Side-chain swaps in an antibody Fv against a bacterial GxxExxY protein

The target is a bacterial protein of the GxxExxY family. Its site is a largely helical surface with an adjoining loop.

Target sequence: MILYTEIMIQIIQAKLSYKLVGLCFQVHNELGRFCREKQYSDLLETLLLEYNIRFHKEVFIDNETRSNKPDYIIEDTIIIDLKAKRVITKEDYYQMQRYLKNSNIQLGIIVNFRDSFLKPKRVINTSFNHS

Starting antibody Fv: VH: QVQLVQSGAEVKKPGSSVKVSCKASGYTISKGILHWVRQAPGQGLEWIGYIDLRFHEIEYNQKFKDKATITADESTNTAYMELSSLRSEDTAVYYCARLSYRGGYWGQGTLVTVSS VL: DIQMTQSPSTLSASVGDRVTITCSASSSIYYLHWYQQKPGKAPKLLIYTTTTLESGVPARFSGSGSGTEFTLTISSLQPDDFATYYCHQITSDTVTFGQGTKVEVK

Predicted starting complex, target first:
Amino acid sequence: MILYTEIMIQIIQAKLSYKLVGLCFQVHNELGRFCREKQYSDLLETLLLEYNIRFHKEVFIDNETRSNKPDYIIEDTIIIDLKAKRVITKEDYYQMQRYLKNSNIQLGIIVNFRDSFLKPKRVINTSFNHS
Amino acid sequence: QVQLVQSGAEVKKPGSSVKVSCKASGYTISKGILHWVRQAPGQGLEWIGYIDLRFHEIEYNQKFKDKATITADESTNTAYMELSSLRSEDTAVYYCARLSYRGGYWGQGTLVTVSS
Amino acid sequence: DIQMTQSPSTLSASVGDRVTITCSASSSIYYLHWYQQKPGKAPKLLIYTTTTLESGVPARFSGSGSGTEFTLTISSLQPDDFATYYCHQITSDTVTFGQGTKVEVK
Repeated sequence: MILYTEIMIQIIQAKLSYKLVGLCFQVHNELGRFCREKQYSDLLETLLLEYNIRFHKEVFIDNETRSNKPDYIIEDTIIIDLKAKRVITKEDYYQMQRYLKNSNIQLGIIVNFRDSFLKPKRVINTSFNHS
Repeated sequence: QVQLVQSGAEVKKPGSSVKVSCKASGYTISKGILHWVRQAPGQGLEWIGYIDLRFHEIEYNQKFKDKATITADESTNTAYMELSSLRSEDTAVYYCARLSYRGGYWGQGTLVTVSS
Repeated sequence: DIQMTQSPSTLSASVGDRVTITCSASSSIYYLHWYQQKPGKAPKLLIYTTTTLESGVPARFSGSGSGTEFTLTISSLQPDDFATYYCHQITSDTVTFGQGTKVEVK
């Protein structure tokens, strides 16, 4: 019962995350590693539209971070966070987990464009409600 | 500027096949999705299918999946659509188009006339 | 499969008229595009993502709507606007067009 539904959900998110990560590699290849986050996000938005991938920006206000930088919600099923900094920290993972829980989204992806080779980080919402 | 230039008009006999080409300039066909659409004389627009070279997807409208074959050649930046087992009902202008949430850019169209 | 139905199929109008064309979807869609087509020509994009005018499109054209109901409006019809208009939607697996609305001289 539950297994078949979970397999189908994983397949759908795997396909979308594969495409999304592929577009992030294209952004990294075109812009290199020393651009600002907005430059990466502007190009990613263009590619999302060209590949018929719906998205919208969310502003997550959080007392712990005081950041209001928008995260992207992709097809209402994936949150992606674009970074251009030296290292991804555990605070970045905690922030993503809060976004996932507050929005009831199953999968988050953190992408740091400063890396020489892009290494997207997957974050799974362990509290995700399938209903 | 994005341009899609299609091959010239074709006159074909029933039962034969035709291959229409669509050469892109101003973008690389592997960086977007290319669609094929037809328009019979005096009729509306009818979607045939698409090719996505980056993610290796080809999808067809169910009506056309035994009629049309979509391919592409990245080295020449050209997409192709082959129509098989032509019938007089296949007489139409065939367009390639880049259709996305950003809207669309269309080729000039290729008239395929099927007559005995 | 999402069905797109335009209304009206044919519209007779005079220069200066306000023209309204509607497009109904059989289920909710996210974005809708509008195209203009003249005889012997490929469709030309007018409006994308429901409300955004394509570069070079006159301001007399506007789009609105959401969910299943969408509208193209021409505020003051000009001689260049006599044409056929199509609505168009894309999902991940399908593309559909409305059947067209021909705007012709009264």

The site includes target Lys15 to Gln26 and a second stretch, Leu49 to Phe55. Numbering is sequential along each chain and follows no antibody scheme. Every structure and binding outcome here comes from prediction, and none has been measured.

1. Heavy-chain Arg102 rests on target Leu49, and light-chain Tyr30 on target Arg54. Is binding tighter, looser or the same with Arg102 to Asp and Tyr30 to Gln? Much looser, by prediction, so the starting design stays. No reliable pose emerges, but Asp102 may be repelled by nearby target Glu50.

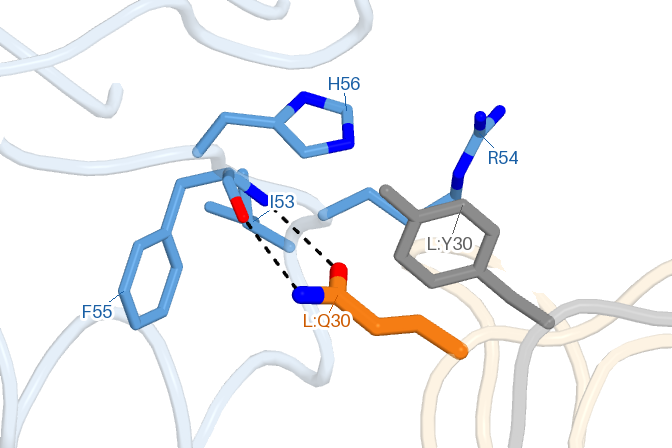
Light-chain Tyr30 to Gln, with the old side chain gray, the new one orange, and target Ile53, Arg54, Phe55 and His56 blue. Dashes in these pictures mark polar contacts in a single prediction; some don't hold up in repeat predictions, and the text doesn't count them.

2. Heavy-chain Ile33 lies against target Tyr51, and heavy-chain Glu57 forms salt bridges with target Lys15 and Lys19. Would Ile33 to Val and Glu57 to Ile hurt binding? Yes, they are predicted to hurt badly, and both are dropped. The mutant's placement is uncertain. Isoleucine cannot pair with the lysines, and the shorter valine probably covers less of Tyr51.

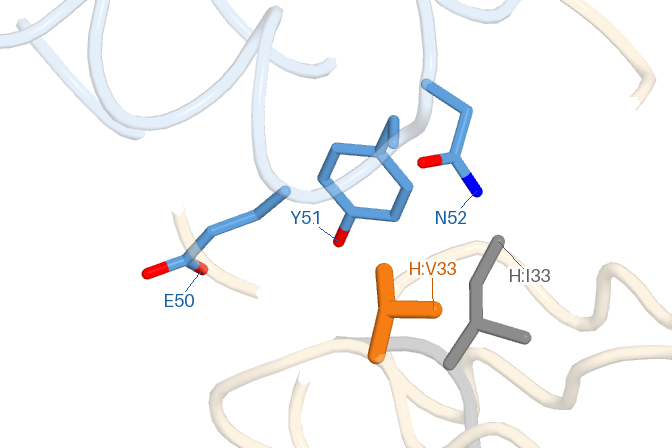
Heavy-chain Ile33 to Val, beside target Glu50, Tyr51 and Asn52.

3. Heavy-chain Glu57 pairs with those lysines, while heavy-chain Tyr101 contacts target Leu49, Asn52, Ile53 and Arg54, its backbone hydrogen-bonding to the first two. Do Glu57 to Leu and Tyr101 to Arg favour binding or disfavour it? They strongly disfavour it in the prediction and are discarded. No dependable pose is found, though lost salt bridges and a positive charge near target Arg54 are plausible causes.

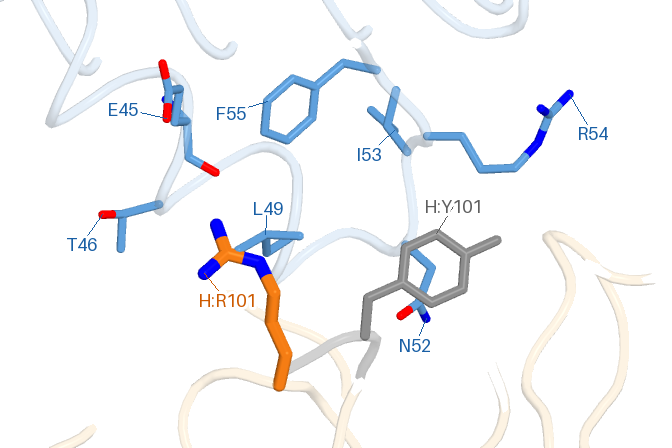
Heavy-chain Tyr101 to Arg, overlaid on the earlier pose near target Leu49, Asn52 and Arg54.

4. Heavy-chain Gly32 hydrogen-bonds through its backbone to target Tyr51, which heavy-chain Ile33 also touches. Heavy-chain Arg102 meets target Leu49, and light-chain Tyr30 meets target Arg54. Which way does binding move with Gly32 to Asp, Ile33 to Ser, Arg102 to Lys and Tyr30 to Arg? Sharply downward, as computed, so none is kept. The complex cannot be placed reliably. Serine offers Tyr51 little nonpolar surface, and Arg30 may repel target Arg54.

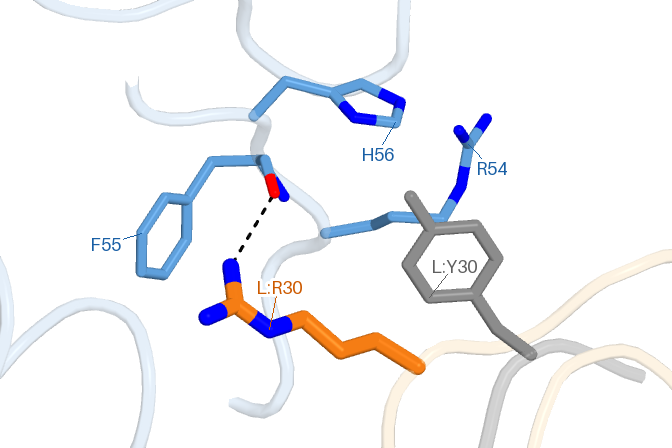
Light-chain Tyr30 to Arg, beside target Arg54, Phe55 and His56.

5. Heavy-chain Arg54 hydrogen-bonds to target Gly22 and Gln26 and touches Tyr51. Heavy-chain Phe55 nestles among target Tyr18, Lys19, Leu23 and Tyr51, while heavy-chain Arg98 and Ser100 engage target Glu50. How do Arg54 to Leu, Phe55 to Ser, Arg98 to Phe and Ser100 to Lys affect the bound state? It is predicted to be greatly destabilised, and the starting design stands. With no trustworthy pose, the likely suspects are the loss of the Phe55 ring and of the Arg98 salt bridge.

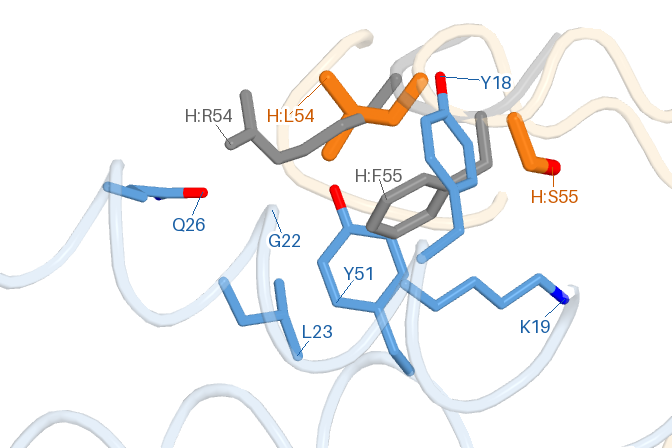
Heavy-chain Arg54 to Leu and Phe55 to Ser, overlaid on the earlier pose near target Tyr18, Leu23, Gln26 and Tyr51.

6. Heavy-chain Ile58 has no lasting target contact, and light-chain Tyr30 leans on target Arg54. Does a mutant with Ile58 to Thr and Tyr30 to Trp bind less well than the best design so far? No, it is predicted to bind better, and both swaps carry forward. Trp30 spreads over target Leu49, Arg54 and Phe55, while Thr58 still makes no steady contact. The broader ring probably explains the gain, although neither swap is tested alone.

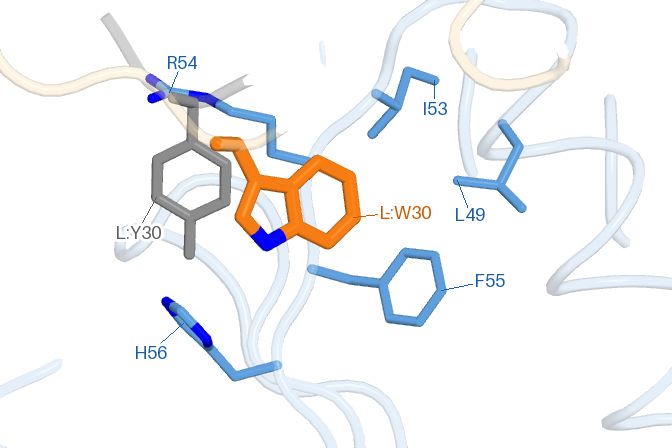
Light-chain Tyr30 to Trp, beside target Leu49, Arg54 and Phe55.

7. Heavy-chain His35 grazes target Asn52, and heavy-chain Phe55 sits among target Tyr18, Lys19, Leu23 and Tyr51. What is the verdict on His35 to Lys with Phe55 to Tyr: tighter, looser or the same? Far looser, as modelled, so neither is retained. No clear pose results. The added hydroxyl may not fit the largely nonpolar patch, or lysine may bury a charge.

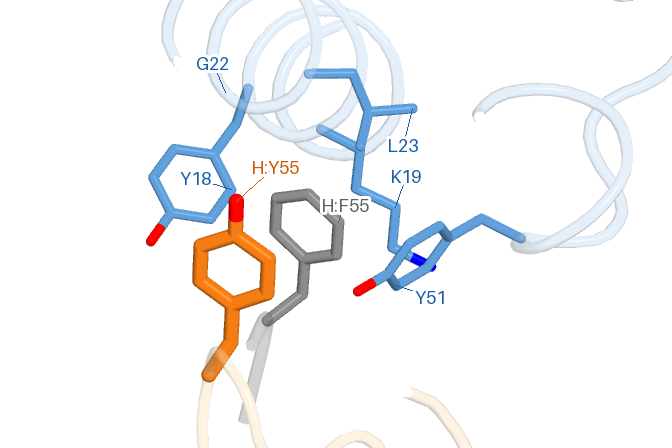
Heavy-chain Phe55 to Tyr, overlaid on the earlier pose near target Tyr18, Lys19, Leu23 and Tyr51.

8. Heavy-chain Gly32 and Phe55 both engage target Tyr51, light-chain Ile90 rests on target Asn52, and light-chain Ser92 brushes target Glu75. Would Gly32 to Pro, Phe55 to Tyr, Ile90 to Thr and Ser92 to Ala hurt how the antibody sticks? Yes, severely by prediction, and all are dropped. None of the new residues holds a steady contact. Heavy-chain Asp52 leaves target Tyr51, heavy-chain Arg54 leaves target Gln26, and heavy-chain Ile29 meets target Leu47. This suggests a shifted antibody, perhaps because proline distorts its loop or tyrosine fits poorly.

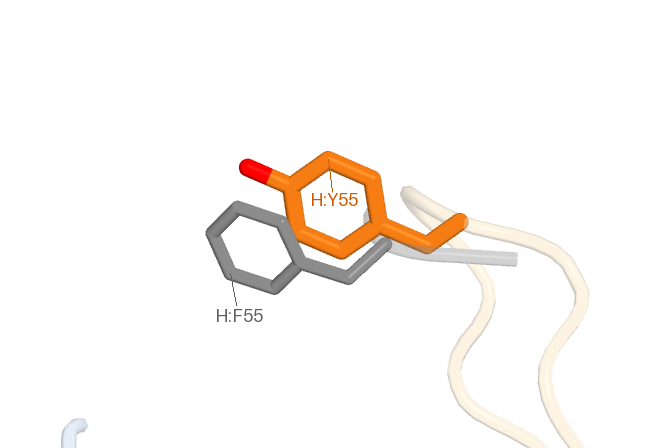
Heavy-chain Phe55 to Tyr, with the old binder overlaid on the new pose and no target residue near enough to draw.

9. Heavy-chain Ile33 and Phe55 both touch target Tyr51, with Phe55 also reaching Tyr18, Lys19 and Leu23. Do Ile33 to Met and Phe55 to Asn favour binding or disfavour it? They are predicted to disfavour it and are set aside. Met33 still touches Tyr51, but Asn55 has no steady contact, and heavy-chain Glu57 loses its salt bridges. Heavy-chain Arg54 shifts its packing from target Tyr51 to Gly22, and the heavy-chain Leu99 backbone bonds to target Asn52. Small, polar asparagine seems unable to anchor the loop as the ring does.

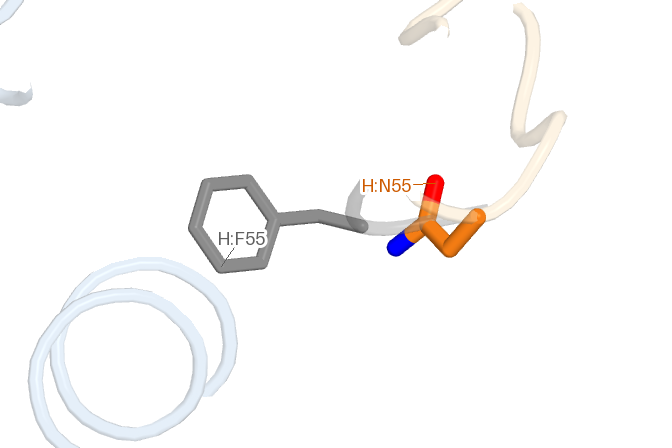
Heavy-chain Phe55 to Asn, with the old binder overlaid on the new pose and no target residue within drawing range.

10. Heavy-chain Tyr101 spans target Leu49 and Asn52 to Arg54, while heavy-chain Arg102 touches target Leu49 and now forms a salt bridge with Glu50. In which direction do Tyr101 to Asn and Arg102 to Ile move binding? Upward: predicted binding improves, making this the best design so far. Asn101 keeps the backbone hydrogen bonds and Leu49 contact, and adds a side-chain bond to target Asn52. Ile102 lies against target Leu49 and Glu50, and light-chain Tyr31 also reaches Leu49. Together, the new bond and nonpolar packing may outweigh the lost salt bridge.

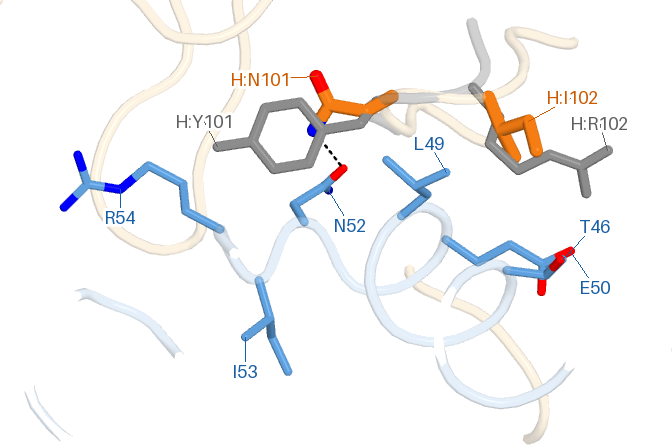
Heavy-chain Tyr101 to Asn and Arg102 to Ile, beside target Leu49, Glu50 and Asn52.

11. Heavy-chain Ile33 contacts target Tyr51, and light-chain Ser92 now shares a backbone hydrogen bond with target Asn52. What do Ile33 to Ser and Ser92 to Tyr do to the bound state? They greatly destabilise it in the prediction, so neither stays. Tyr92 keeps that bond, adds one to target Lys19 and touches Lys15, Leu16 and Glu75. However, Ser33 leaves Tyr51 and only skims Asn52, while heavy-chain Asn101 loses target Leu49. New contacts at the rim apparently cannot repay losses at the centre.

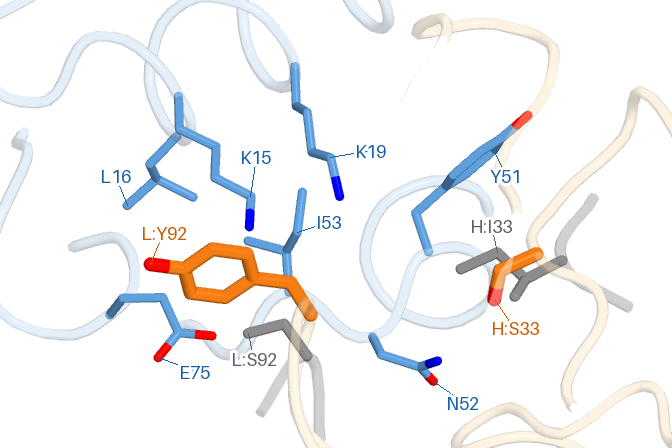
Light-chain Ser92 to Tyr and heavy-chain Ile33 to Ser, beside target Lys15, Leu16, Tyr51, Asn52 and Glu75.

12. Heavy-chain Ser30 grazes target Tyr51, heavy-chain Phe55 fills the patch beside it, and heavy-chain Ser100 touches target Glu50. Light-chain Trp30 covers target Leu49 and Ile53 to Phe55. Does a mutant with heavy-chain Ser30 to Asn, Phe55 to Asn and Ser100 to Ala, plus light-chain Trp30 to Val, bind less well? Yes, far less well by prediction, and it is discarded. Its pose is unresolved, plausibly because both chains lose an aromatic anchor.

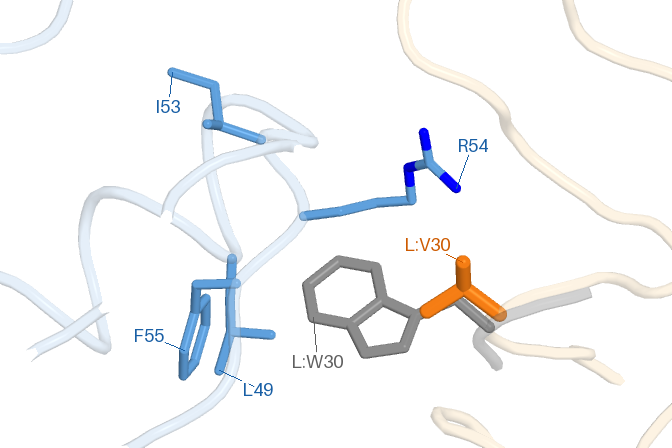
Light-chain Trp30 to Val, overlaid on the earlier pose near target Leu49, Ile53, Arg54 and Phe55.

13. Heavy-chain Ser30, Gly32 and Phe55 border target Tyr51, and heavy-chain Ser100 meets target Glu50. Is binding tighter, looser or the same after Ser30 to Asp, Gly32 to Arg, Phe55 to Asn and Ser100 to His? Much looser, as computed, and nothing carries forward. No convincing pose appears. Besides the missing ring, arginine may crowd the space where glycine's backbone bonds to Tyr51.

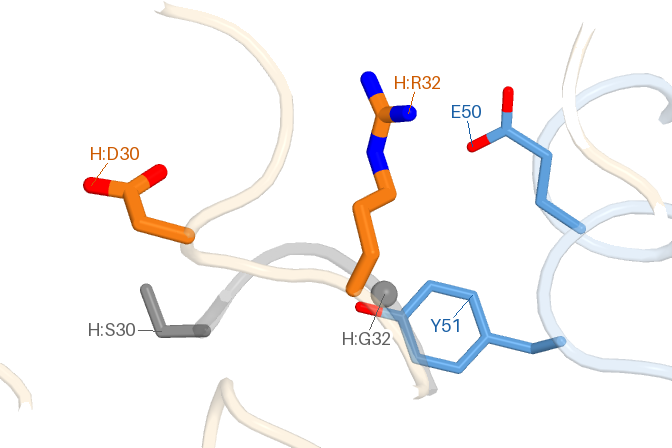
Heavy-chain Gly32 to Arg and Ser30 to Asp, overlaid on the earlier pose near target Glu50 and Tyr51.

14. Heavy-chain Gly32, Arg54 and Phe55 all contact target Tyr51, and light-chain Ile90 contacts target Asn52. Would Gly32 to Asn, Arg54 to Leu, Phe55 to Asn and Ile90 to Leu hurt binding? Yes, a large loss is predicted, and the mutant is dropped. Its placement is too uncertain to assign blame, though every mutant with heavy-chain Asn55 has fared worse.

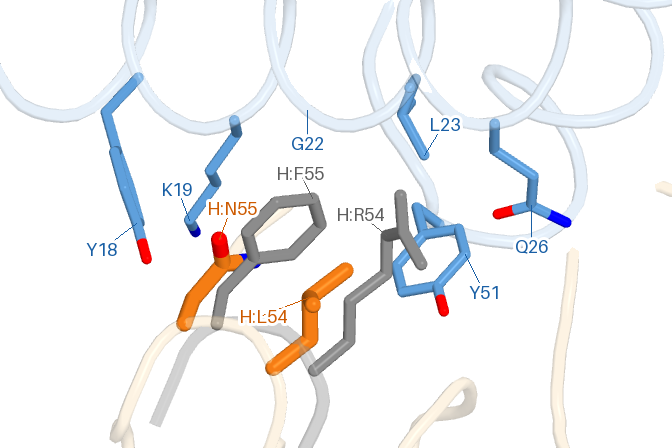
Heavy-chain Phe55 to Asn and Arg54 to Leu, overlaid on the earlier pose near target Tyr18, Leu23, Gln26 and Tyr51.

15. Heavy-chain Arg54 hydrogen-bonds to target Gly22 and Gln26, and the light-chain Ser92 backbone to target Asn52. Heavy-chain Gly103 and light-chain Leu32 lack steady target contacts. Do Arg54 to Leu, Gly103 to Val, Leu32 to Ala and Ser92 to Met favour binding or disfavour it? They favour it in the prediction, and all are kept. Leu54 gives up the hydrogen bonds but still lies against target Gln26 and Tyr51. Met92 retains the backbone bond and reaches target Leu16 and Ile53. Val103 just brushes target Glu50, and Ala32 stays clear. Methionine's added nonpolar packing is a plausible contributor, but no swap is isolated.

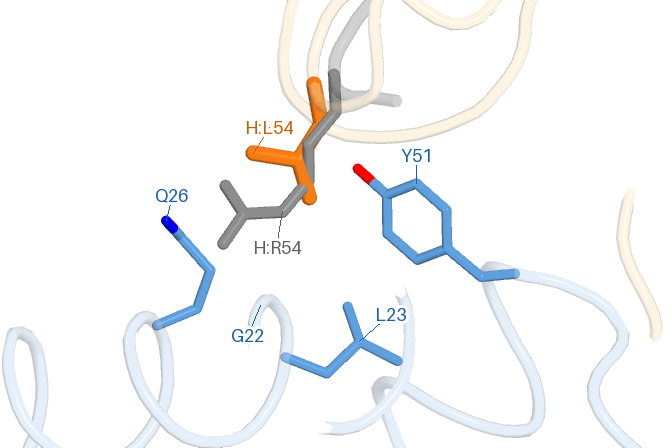
Heavy-chain Arg54 to Leu, beside target Gly22, Leu23, Gln26 and Tyr51.

16. Heavy-chain Ile33 rests on target Tyr51, which heavy-chain Ser30 skims. Light-chain Ile90 rests on target Asn52, which light-chain Thr91 skims. Which way does binding go with Ser30 to Ile, Ile33 to Tyr, Ile90 to Met and Thr91 to Glu? Steeply downward, by prediction, so none is adopted. The Ile30 backbone bonds to Tyr51, and Tyr33 touches Tyr51 and bonds to target Lys19. Met90 scarcely reaches Asn52, and Glu91 has no steady contact. Heavy-chain Leu54 loses target Gln26, heavy-chain Glu57 loses target Lys15, and heavy-chain Asn101 trades its side-chain bond to Asn52 for packing. Bulkier residues may displace their neighbours, but other contacts are gained too, so the size of the drop is unexplained.

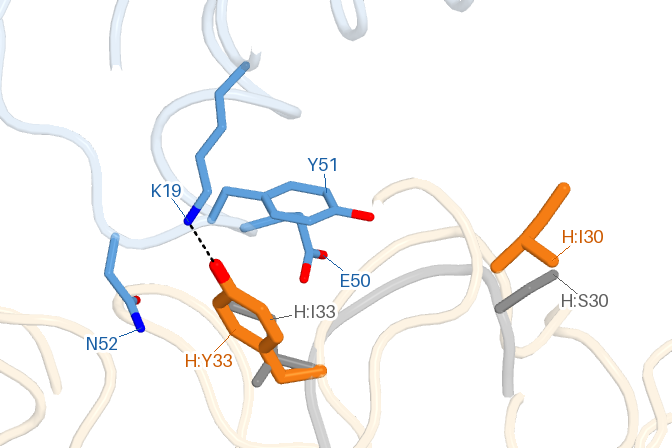
Heavy-chain Ile33 to Tyr and Ser30 to Ile, beside target Lys19, Glu50, Tyr51 and Asn52.

The best design overall is mutant 15, predicted to bind far better than the start, with a confidently modelled interface. It carries heavy-chain Leu54, Thr58, Asn101, Ile102 and Val103, and light-chain Trp30, Ala32 and Met92.

Final sequence: VH: QVQLVQSGAEVKKPGSSVKVSCKASGYTISKGILHWVRQAPGQGLEWIGYIDLLFHETEYNQKFKDKATITADESTNTAYMELSSLRSEDTAVYYCARLSNIVGYWGQGTLVTVSS VL: DIQMTQSPSTLSASVGDRVTITCSASSSIWYAHWYQQKPGKAPKLLIYTTTTLESGVPARFSGSGSGTEFTLTISSLQPDDFATYYCHQITMDTVTFGQGTKVEVK

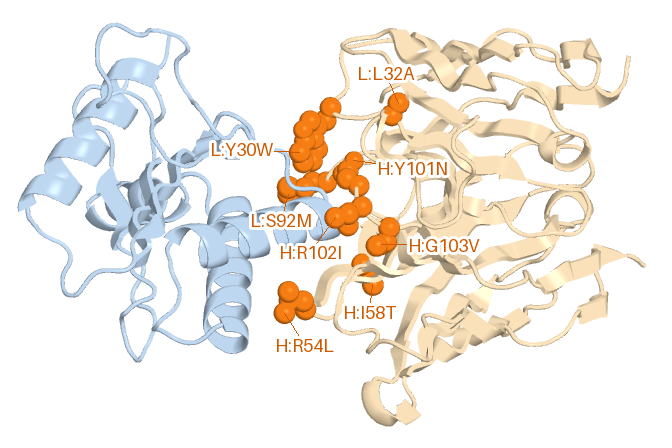
The whole final complex, with the target pale blue, the binder pale orange and side chains that differ from the start as orange spheres.

What does this target want from a binder? The predictions favour a close, largely nonpolar fit around target Tyr51, supplied by heavy-chain Gly32, Ile33 and Phe55, with Asp52 and Leu54 alongside. They favour keeping opposite charges paired: heavy-chain Glu57 with target Lys15 and Lys19, and heavy-chain Arg98 with target Glu50. Along target Leu49 to Phe55, they favour a broad ring at light-chain 30, a compact hydrogen-bonding side chain at heavy-chain 101, and nonpolar side chains at heavy-chain 102 and light-chain 92.

The predictions disfavour mutants that replace heavy-chain Gly32, Ile33 or Phe55, even with similar residues, or that remove the charge of heavy-chain Glu57 or Arg98. Because every mutant combines swaps, these preferences at single positions remain inferences.